Researcher: What is the target, and where does the binder sit?

Modeller: It is a Chloroflexota protein containing a class 1 helix-hairpin-helix DNA-binding motif domain. A 76-residue minibinder lies against an alanine-rich target helix and nearby loops. All complexes here are modelled, and the binding outcomes are predicted from them, not measured.

Researcher: The target sequence is MTVTLADIRRFLVDFFSDEELTGFCFDRFHEVYQNFATDMTVGRKALQLVDYCQRRDLIPALLAALRTERPEPYRRVFGGETKPTVQRVNLNEATVEEMMNLPGIGQALAAAIVAARPFSAVDELARIPGIGPKRLTAMRDWCDV

The starting binder is SLDVILDAAENFVENPMSELFEEDPEMNYNDFMDILDYLLSQADKFSKKDQKRIKEKRKELKKAYKEMKKKEKESQ

Here is the predicted structure of the unmutated complex.
């Protein structure tokens, strides 16, 4: 089973309420919890959690925790594997739905990415209207070509 | 292709509060408008029929967004 970092973020958004994600981080990823702002969306909390785990080589620990906290959804989405193969979203092959799992990418930008294929490098996303430096920086480690 | 973009915009026109846009309907609206404005700036690359399709979709998006904001205000 191959999954993307963006799939993990989507799982968090789909299967945790704001309160549940906050508590999950309080219990298991306390440093992430300490950096949450009052008006932060569940999507942004999930983004921070996955980014934190990626930077610290904690993605396997995150997946193990998700399997424990949401065993049935985990089995349905990830096939019950303890350590699925994790990959980035491929800009030339991903569906619109798969691209929408990327941070800051909704249906409009996902459609524009598909329309502008092919890409030789992730930085070519900058040619798409609406993908400025902030969005490119946020998504660069979550996708490849 | 233009069809991919216009089909996506139609989903917003039909239901801006859809789960497809749940995270941030305003972000999606702004992104659609930026993309369509860019395409109109490149109008020479499109047939007159396609230019009309782009302009009409842009108007539809604005109307749907205004209606969404009106309903939001009425609900409190």
């Amino acid at each position: 089973m191959t999954v993307t970092l963006a799939d993990i973020r989507r799982f968090l958004v789909d299967f945790f309420s704001d309160e549940e994600l906050t508590g999950f981080c309080f219990d298991r990823f306390h440093e992430v919890y300490q950096n949450f702002a009052t008006d932060m969306t569940v999507g942004r909390k999930a983004l921070q959690l996955v980014d934190y785990c990626q930077r610290r080589d904690l993605i396997p620990a995150l997946l193990a925790a998700l399997r424990t906290e949401r065993p049935e959804p985990y089995r349905r989405v990830f096939g019950g594997e303890t350590k699925p193969t994790v990959q980035r979203v491929n800009l030339n092959e991903a569906t619109v739905e798969e691209m929408m799992n990327l941070p800051g990418i909704g249906q409009a930008l996902a459609a524009a990415i598909v329309a502008a294929r092919p890409f030789s490098a992730v930085d070519e996303l900058a040619r798409i209207p609406g993908i400025g430096p902030k969005r490119l920086t946020a998504m660069r480690d979550w996708c490849d070509v | 292709s233009l069809d991919v973009i216009l089909d996506a915009a139609e989903n917003f026109v039909e239901n801006p509060m859809s789960e497809l846009f749940e995270e941030d309907p305003e972000m999606n609206y702004n992104d659609f408008m930026d993309i369509l404005d860019y395409l109109l700036s490149q109008a020479d690359k499109f047939s007159k029929k396609d230019q009309k399709r782009i302009k009409e979709k842009r108007k539809e998006l604005k109307k749907a967004y205004k209606e969404m904001k009106k309903k939001e205000k009425e609900s409190q």

What happens in the first step, with binder replacements p.Ala8Ser and p.Asp31Glu?

Modeller: Predicted binding is much weaker. In the parent sequence, meaning the best design so far, Ala8 in helix 1 touches target Gln107, while Asp31 in helix 2 meets target Leu109 and forms a salt bridge with Arg135. The variant has no reliable pose, and neither replacement can be singled out.

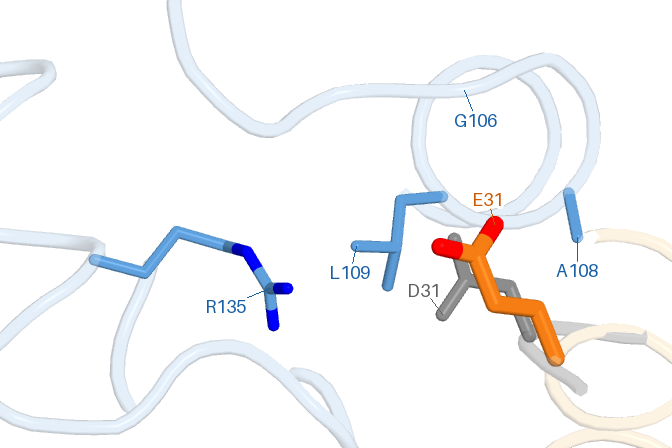
Binder p.Asp31Glu near target Leu109 and Arg135, with the old side chain gray, the new one orange and target residues blue. In every panel, a dashed line is a polar contact in that particular model; the discussion ignores those that don't recur across predictions.

Researcher: What about p.Ala8Asp with p.Met27Gln?

Modeller: This also gives much weaker predicted binding. Met27 in helix 2 originally rests against target Arg135, but the variant cannot be placed confidently. A charge may fit poorly where Ala8 meets target Gln107.

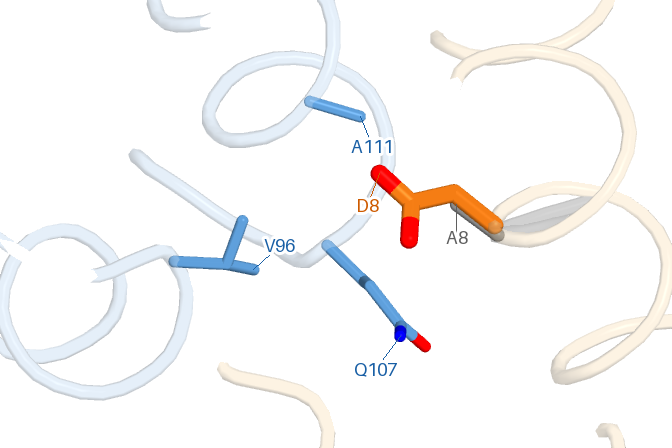
Binder p.Ala8Asp, overlaid on the parent pose, near target Val96, Gln107 and Ala111.

Researcher: And p.Phe21Asn alone?

Modeller: Predicted binding is about the same. Phe21, in the binder's loop, lies against target Gln107, which Asn21 only grazes. The aromatic contact appears dispensable.

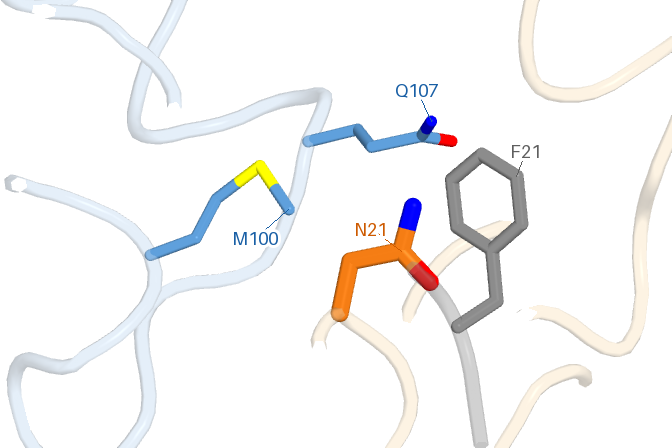
Binder p.Phe21Asn near target Met100 and Gln107, with the parent overlaid on the new pose.

Researcher: How do p.Asn11Gly and p.Met27Arg fare?

Modeller: They weaken predicted binding. Gly11 loses Asn11's contact with target Gln107, as does binder Ala8, and Arg27 brings a positive charge close to target Arg135. Repulsion could contribute, as could glycine loosening helix 1.

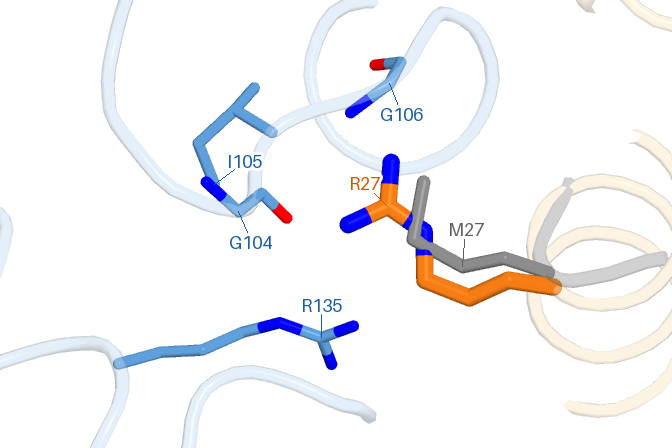
Binder p.Met27Arg near target Gly104 and Arg135, with the parent overlaid on the new pose.

Researcher: What follows from p.Val4Lys and p.Ile35Val?

Modeller: Weaker predicted binding. Val4 in helix 1 covers target Ala111 and Val114, and Ile35 in helix 2 covers target Ala108, Leu109 and Ala112. The new pose is uncertain, but adding charge and removing a methyl group plausibly erode this nonpolar packing.

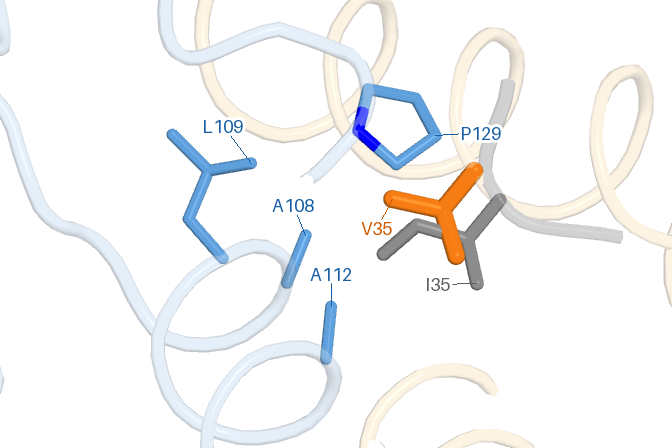
Binder p.Ile35Val beside target Ala108, Leu109 and Ala112.

Researcher: And p.Glu23Ala with p.Asn28Lys?

Modeller: Predicted binding becomes much weaker. In the parent, loop residue Glu23 forms a salt bridge with target Arg9, and Asn28 in helix 2 hydrogen-bonds to the backbone of target Gln107. No dependable pose shows what takes their place.

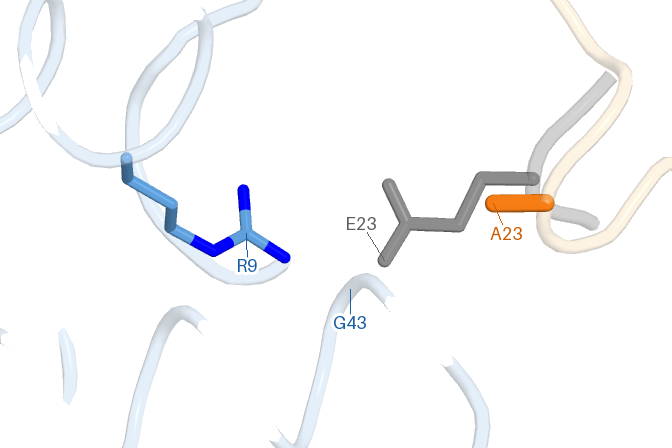
Binder p.Glu23Ala, overlaid on the parent pose, near target Arg9 and Gly43.

Researcher: What does p.Asp34Thr do?

Modeller: It makes predicted binding stronger. Asp34 in helix 2 hardly reaches target Pro129, whereas Thr34 settles against it. Threonine's methyl group probably suits the nonpolar ring better than a carboxylate does. This becomes the parent sequence.

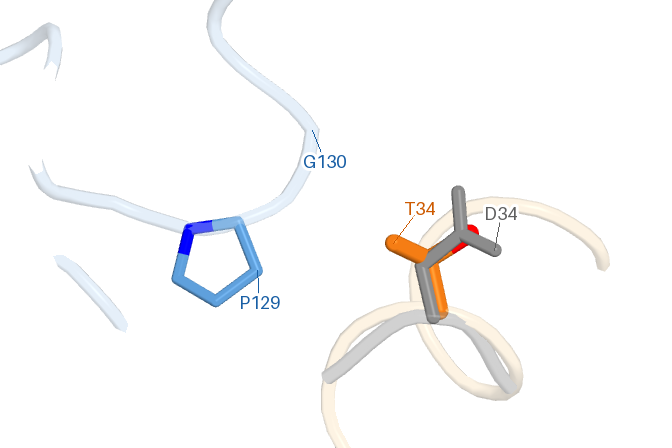
Binder p.Asp34Thr beside target Pro129 and Gly130.

Researcher: The next step combines p.Phe21Asn and p.Ala43Pro. What happens?

Modeller: Predicted binding is essentially unchanged. Asn21 trades Phe21's packing against target Gln107 for glancing contacts with Met100 and Gln107. Position 43 in helix 2 has no lasting target contact with either side chain. Neither replacement is kept.

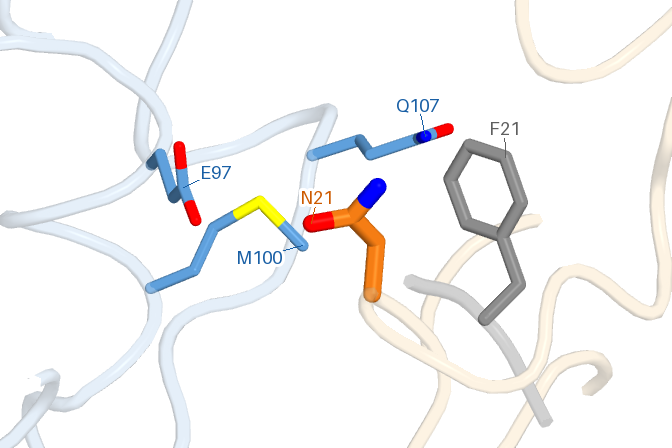
Binder p.Phe21Asn near target Glu97, Met100 and Gln107, with the parent overlaid on the new pose.

Researcher: And p.Glu22Pro?

Modeller: Predicted binding stays about level. Unlike Glu22, the loop proline engages target Arg9 and Met100, but binder Leu20 loses its own contact with Met100. Gain and loss may cancel, and the parent sequence stands.

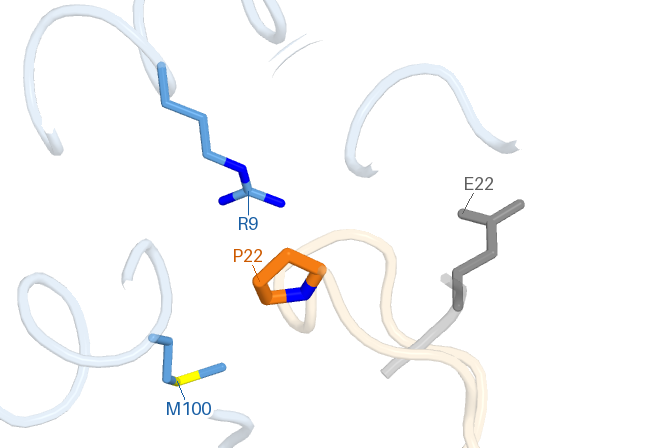
Binder p.Glu22Pro near target Arg9 and Met100, with the parent overlaid on the new pose.

Researcher: What about p.Phe21Gln with p.Phe32Tyr?

Modeller: Binding is predicted to be weaker. Gln21 gives up the contact with target Gln107. Tyr32 in helix 2 retains Phe32's packing against target Ala108 and adds a hydrogen bond to Gln107. These contacts do not readily explain the decline, since losing Phe21's ring is tolerated in earlier steps.

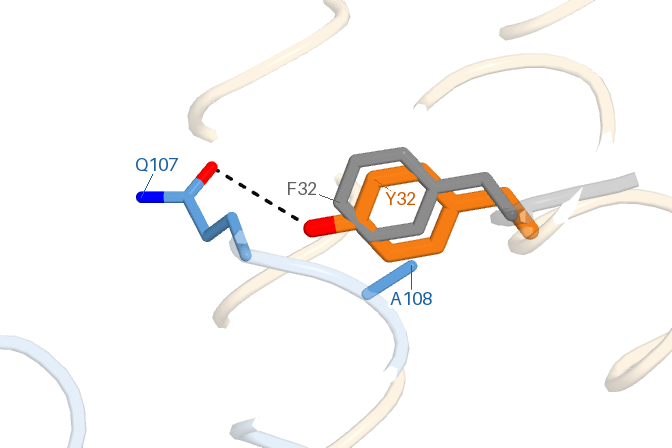
Binder p.Phe32Tyr beside target Gln107 and Ala108.

Researcher: And p.Glu22Pro with p.Asn28Asp?

Modeller: Predicted binding is stronger. Asn28 touches target Gly106 and hydrogen-bonds to the Gln107 backbone. Asp28 keeps both interactions, packs against Gln107 and adds a bond to the Ala108 backbone. These target residues begin a helix, where exposed NH groups generally welcome a carboxylate.

Pro22 gains a contact with target Gly43, and the pose shifts, separating binder Leu20 from target Met100 and binder Phe21 from target Gln107. Because p.Glu22Pro alone is neutral, Asp28 probably drives the gain, though the two may cooperate. Both enter the parent sequence.

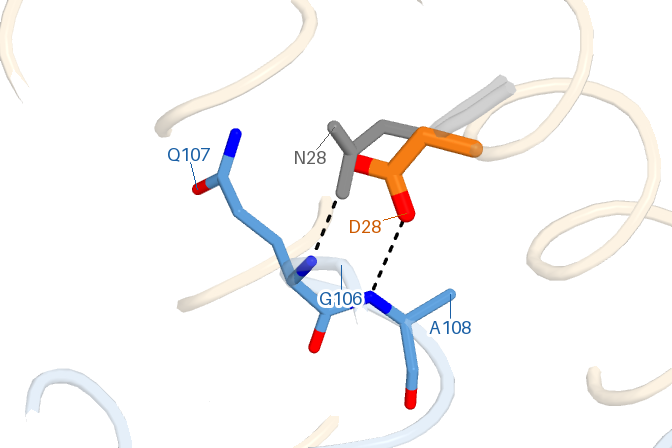
Binder p.Asn28Asp beside target Gly106, Gln107 and Ala108.

Researcher: How do p.Ala8Asp and p.Glu23Ile fare?

Modeller: They give much weaker predicted binding. In the parent, Ala8 brushes target Gln107 and Ala111, and Glu23 pairs with target Arg9. The variant's placement is unresolved. Every step replacing Ala8 so far fares badly, which suggests alanine matters, although it is never changed alone.

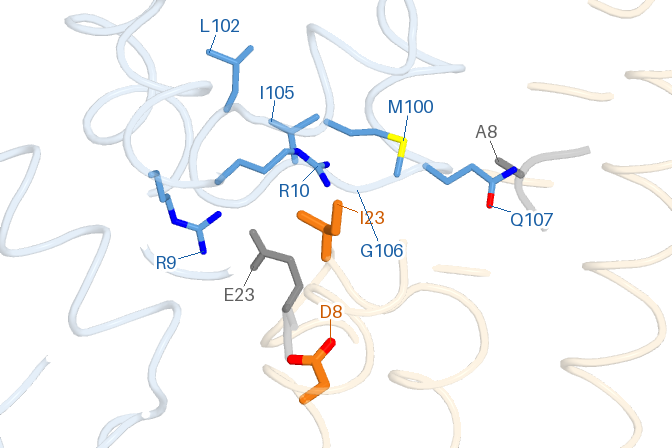
Binder p.Glu23Ile and p.Ala8Asp with target Arg9, Ile105 and Gln107.

Researcher: And p.Phe21Asn with p.Glu23Val?

Modeller: Predicted binding grows stronger. Val23 exchanges the salt bridge to target Arg9 for packing along target Gly104, Ile105 and Gly106. Phe21, by now against target Glu97, Met100 and Asn101, gives way to an asparagine that only skims Arg44, Leu47, Gly106 and Gln107. Binder Pro22 gains target Met100, while binder Met27 loses target Gly104. Valine's fit against the loop is a plausible cause, though it is not isolated. Both replacements are carried forward.

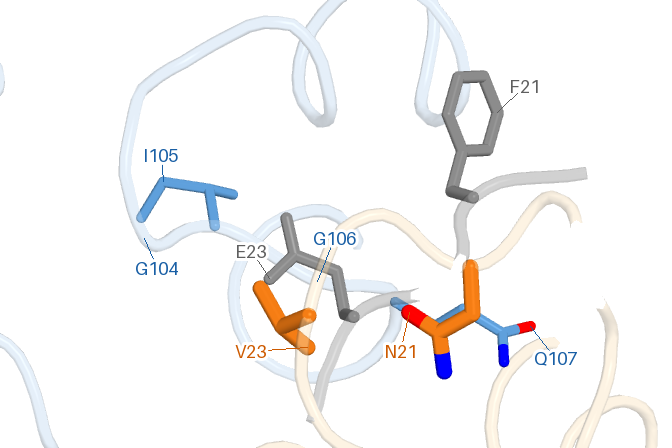
Binder p.Glu23Val and p.Phe21Asn near target Gly104 through Gln107, with the parent overlaid on the new pose.

Researcher: What comes of p.Val23Leu and p.Thr34Met?

Modeller: Weaker predicted binding. Leu23 keeps valine's loop contacts and adds a backbone hydrogen bond to target Arg44, while Met34 reaches target Gly130 as well as Pro129. The contacts do not explain the loss, though longer, more flexible side chains may cost more to hold in place.

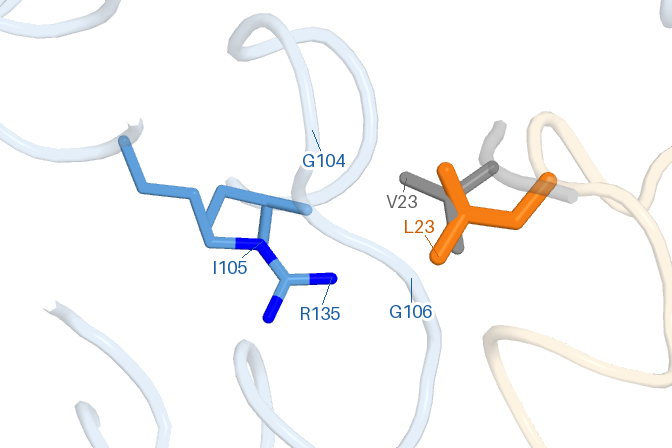
Binder p.Val23Leu near target Gly104, Ile105 and Gly106.

Researcher: And p.Ser1Thr with p.Ile35Glu?

Modeller: Predicted binding is much weaker. No trustworthy pose emerges. Ser1, at the binder's tip, only grazes target Ala115, so the likelier cause is a charge replacing Ile35 against nonpolar target Ala108, Leu109 and Ala112.

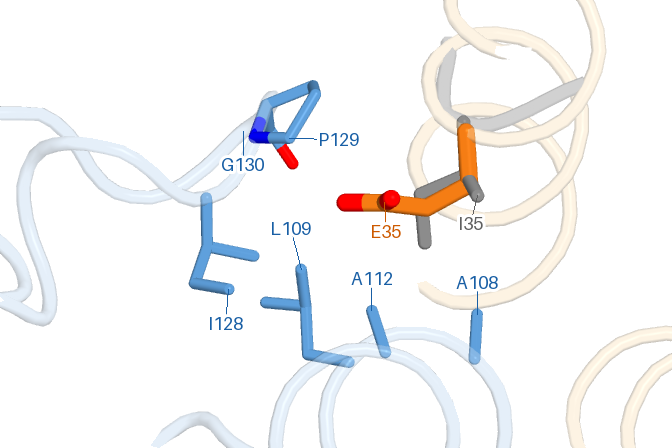
Binder p.Ile35Glu, overlaid on the parent pose, near target Ala108, Leu109 and Ala112.

Researcher: What about p.Ile35Tyr alone?

Modeller: It weakens predicted binding. Tyr35 keeps target Ala112 and reaches Pro129, but loses Ala108 and Leu109. Binder Ala8 also parts from target Gln107, and binder Val23 from target Ile105. The ring is probably too bulky for isoleucine's place.

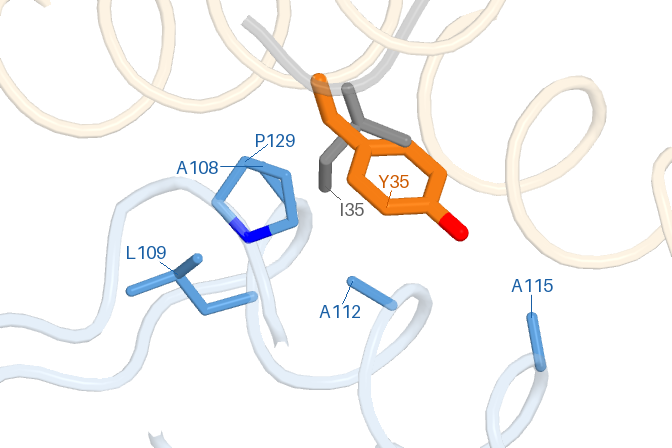
Binder p.Ile35Tyr near target Ala108, Leu109, Ala112 and Pro129.

Researcher: Which design is best overall?

Modeller: The one carrying p.Phe21Asn, p.Glu22Pro, p.Glu23Val, p.Asn28Asp and p.Asp34Thr. Its predicted binding is much stronger than the starting binder's, and its interface is modelled confidently.

Its sequence is SLDVILDAAENFVENPMSELNPVDPEMDYNDFMTILDYLLSQADKFSKKDQKRIKEKRKELKKAYKEMKKKEKESQ

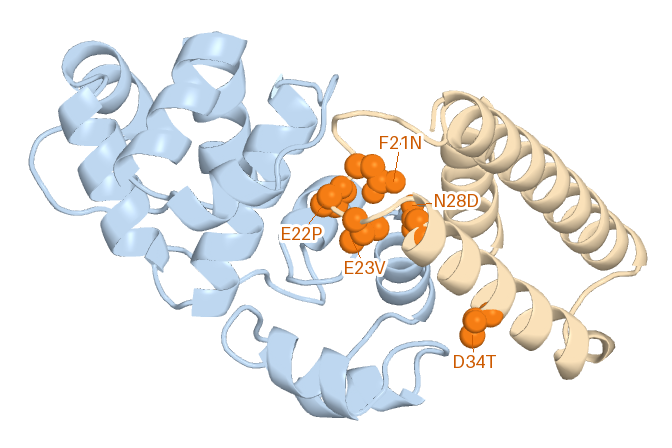
The final complex, with the target pale blue, the binder pale orange and side chains that differ from the start as orange spheres.

Researcher: What does this target want from a binder?

Modeller: The predictions favor compact nonpolar side chains against the target helix spanning Gln107 to Ala115, supplied by binder Val4, Ile5, Ala8 and Ile35, with Phe32 alongside. They favor Asp28 accepting backbone hydrogen bonds at that helix's start, and retain Asp31 paired with target Arg135. On the flanks, binder Val23 covers target Gly104 to Gly106, Pro22 meets target Met100, and Thr34 and Tyr38 rest against target Pro129. Binder position 21 needs no aromatic ring.

The predictions argue against a bulky ring at binder position 35. Less certainly, because the replacements come in pairs, they also disfavor charge at 4 or 35, polar residues at 8, positive charge at 27 or 28, and lengthening Val23 and Thr34.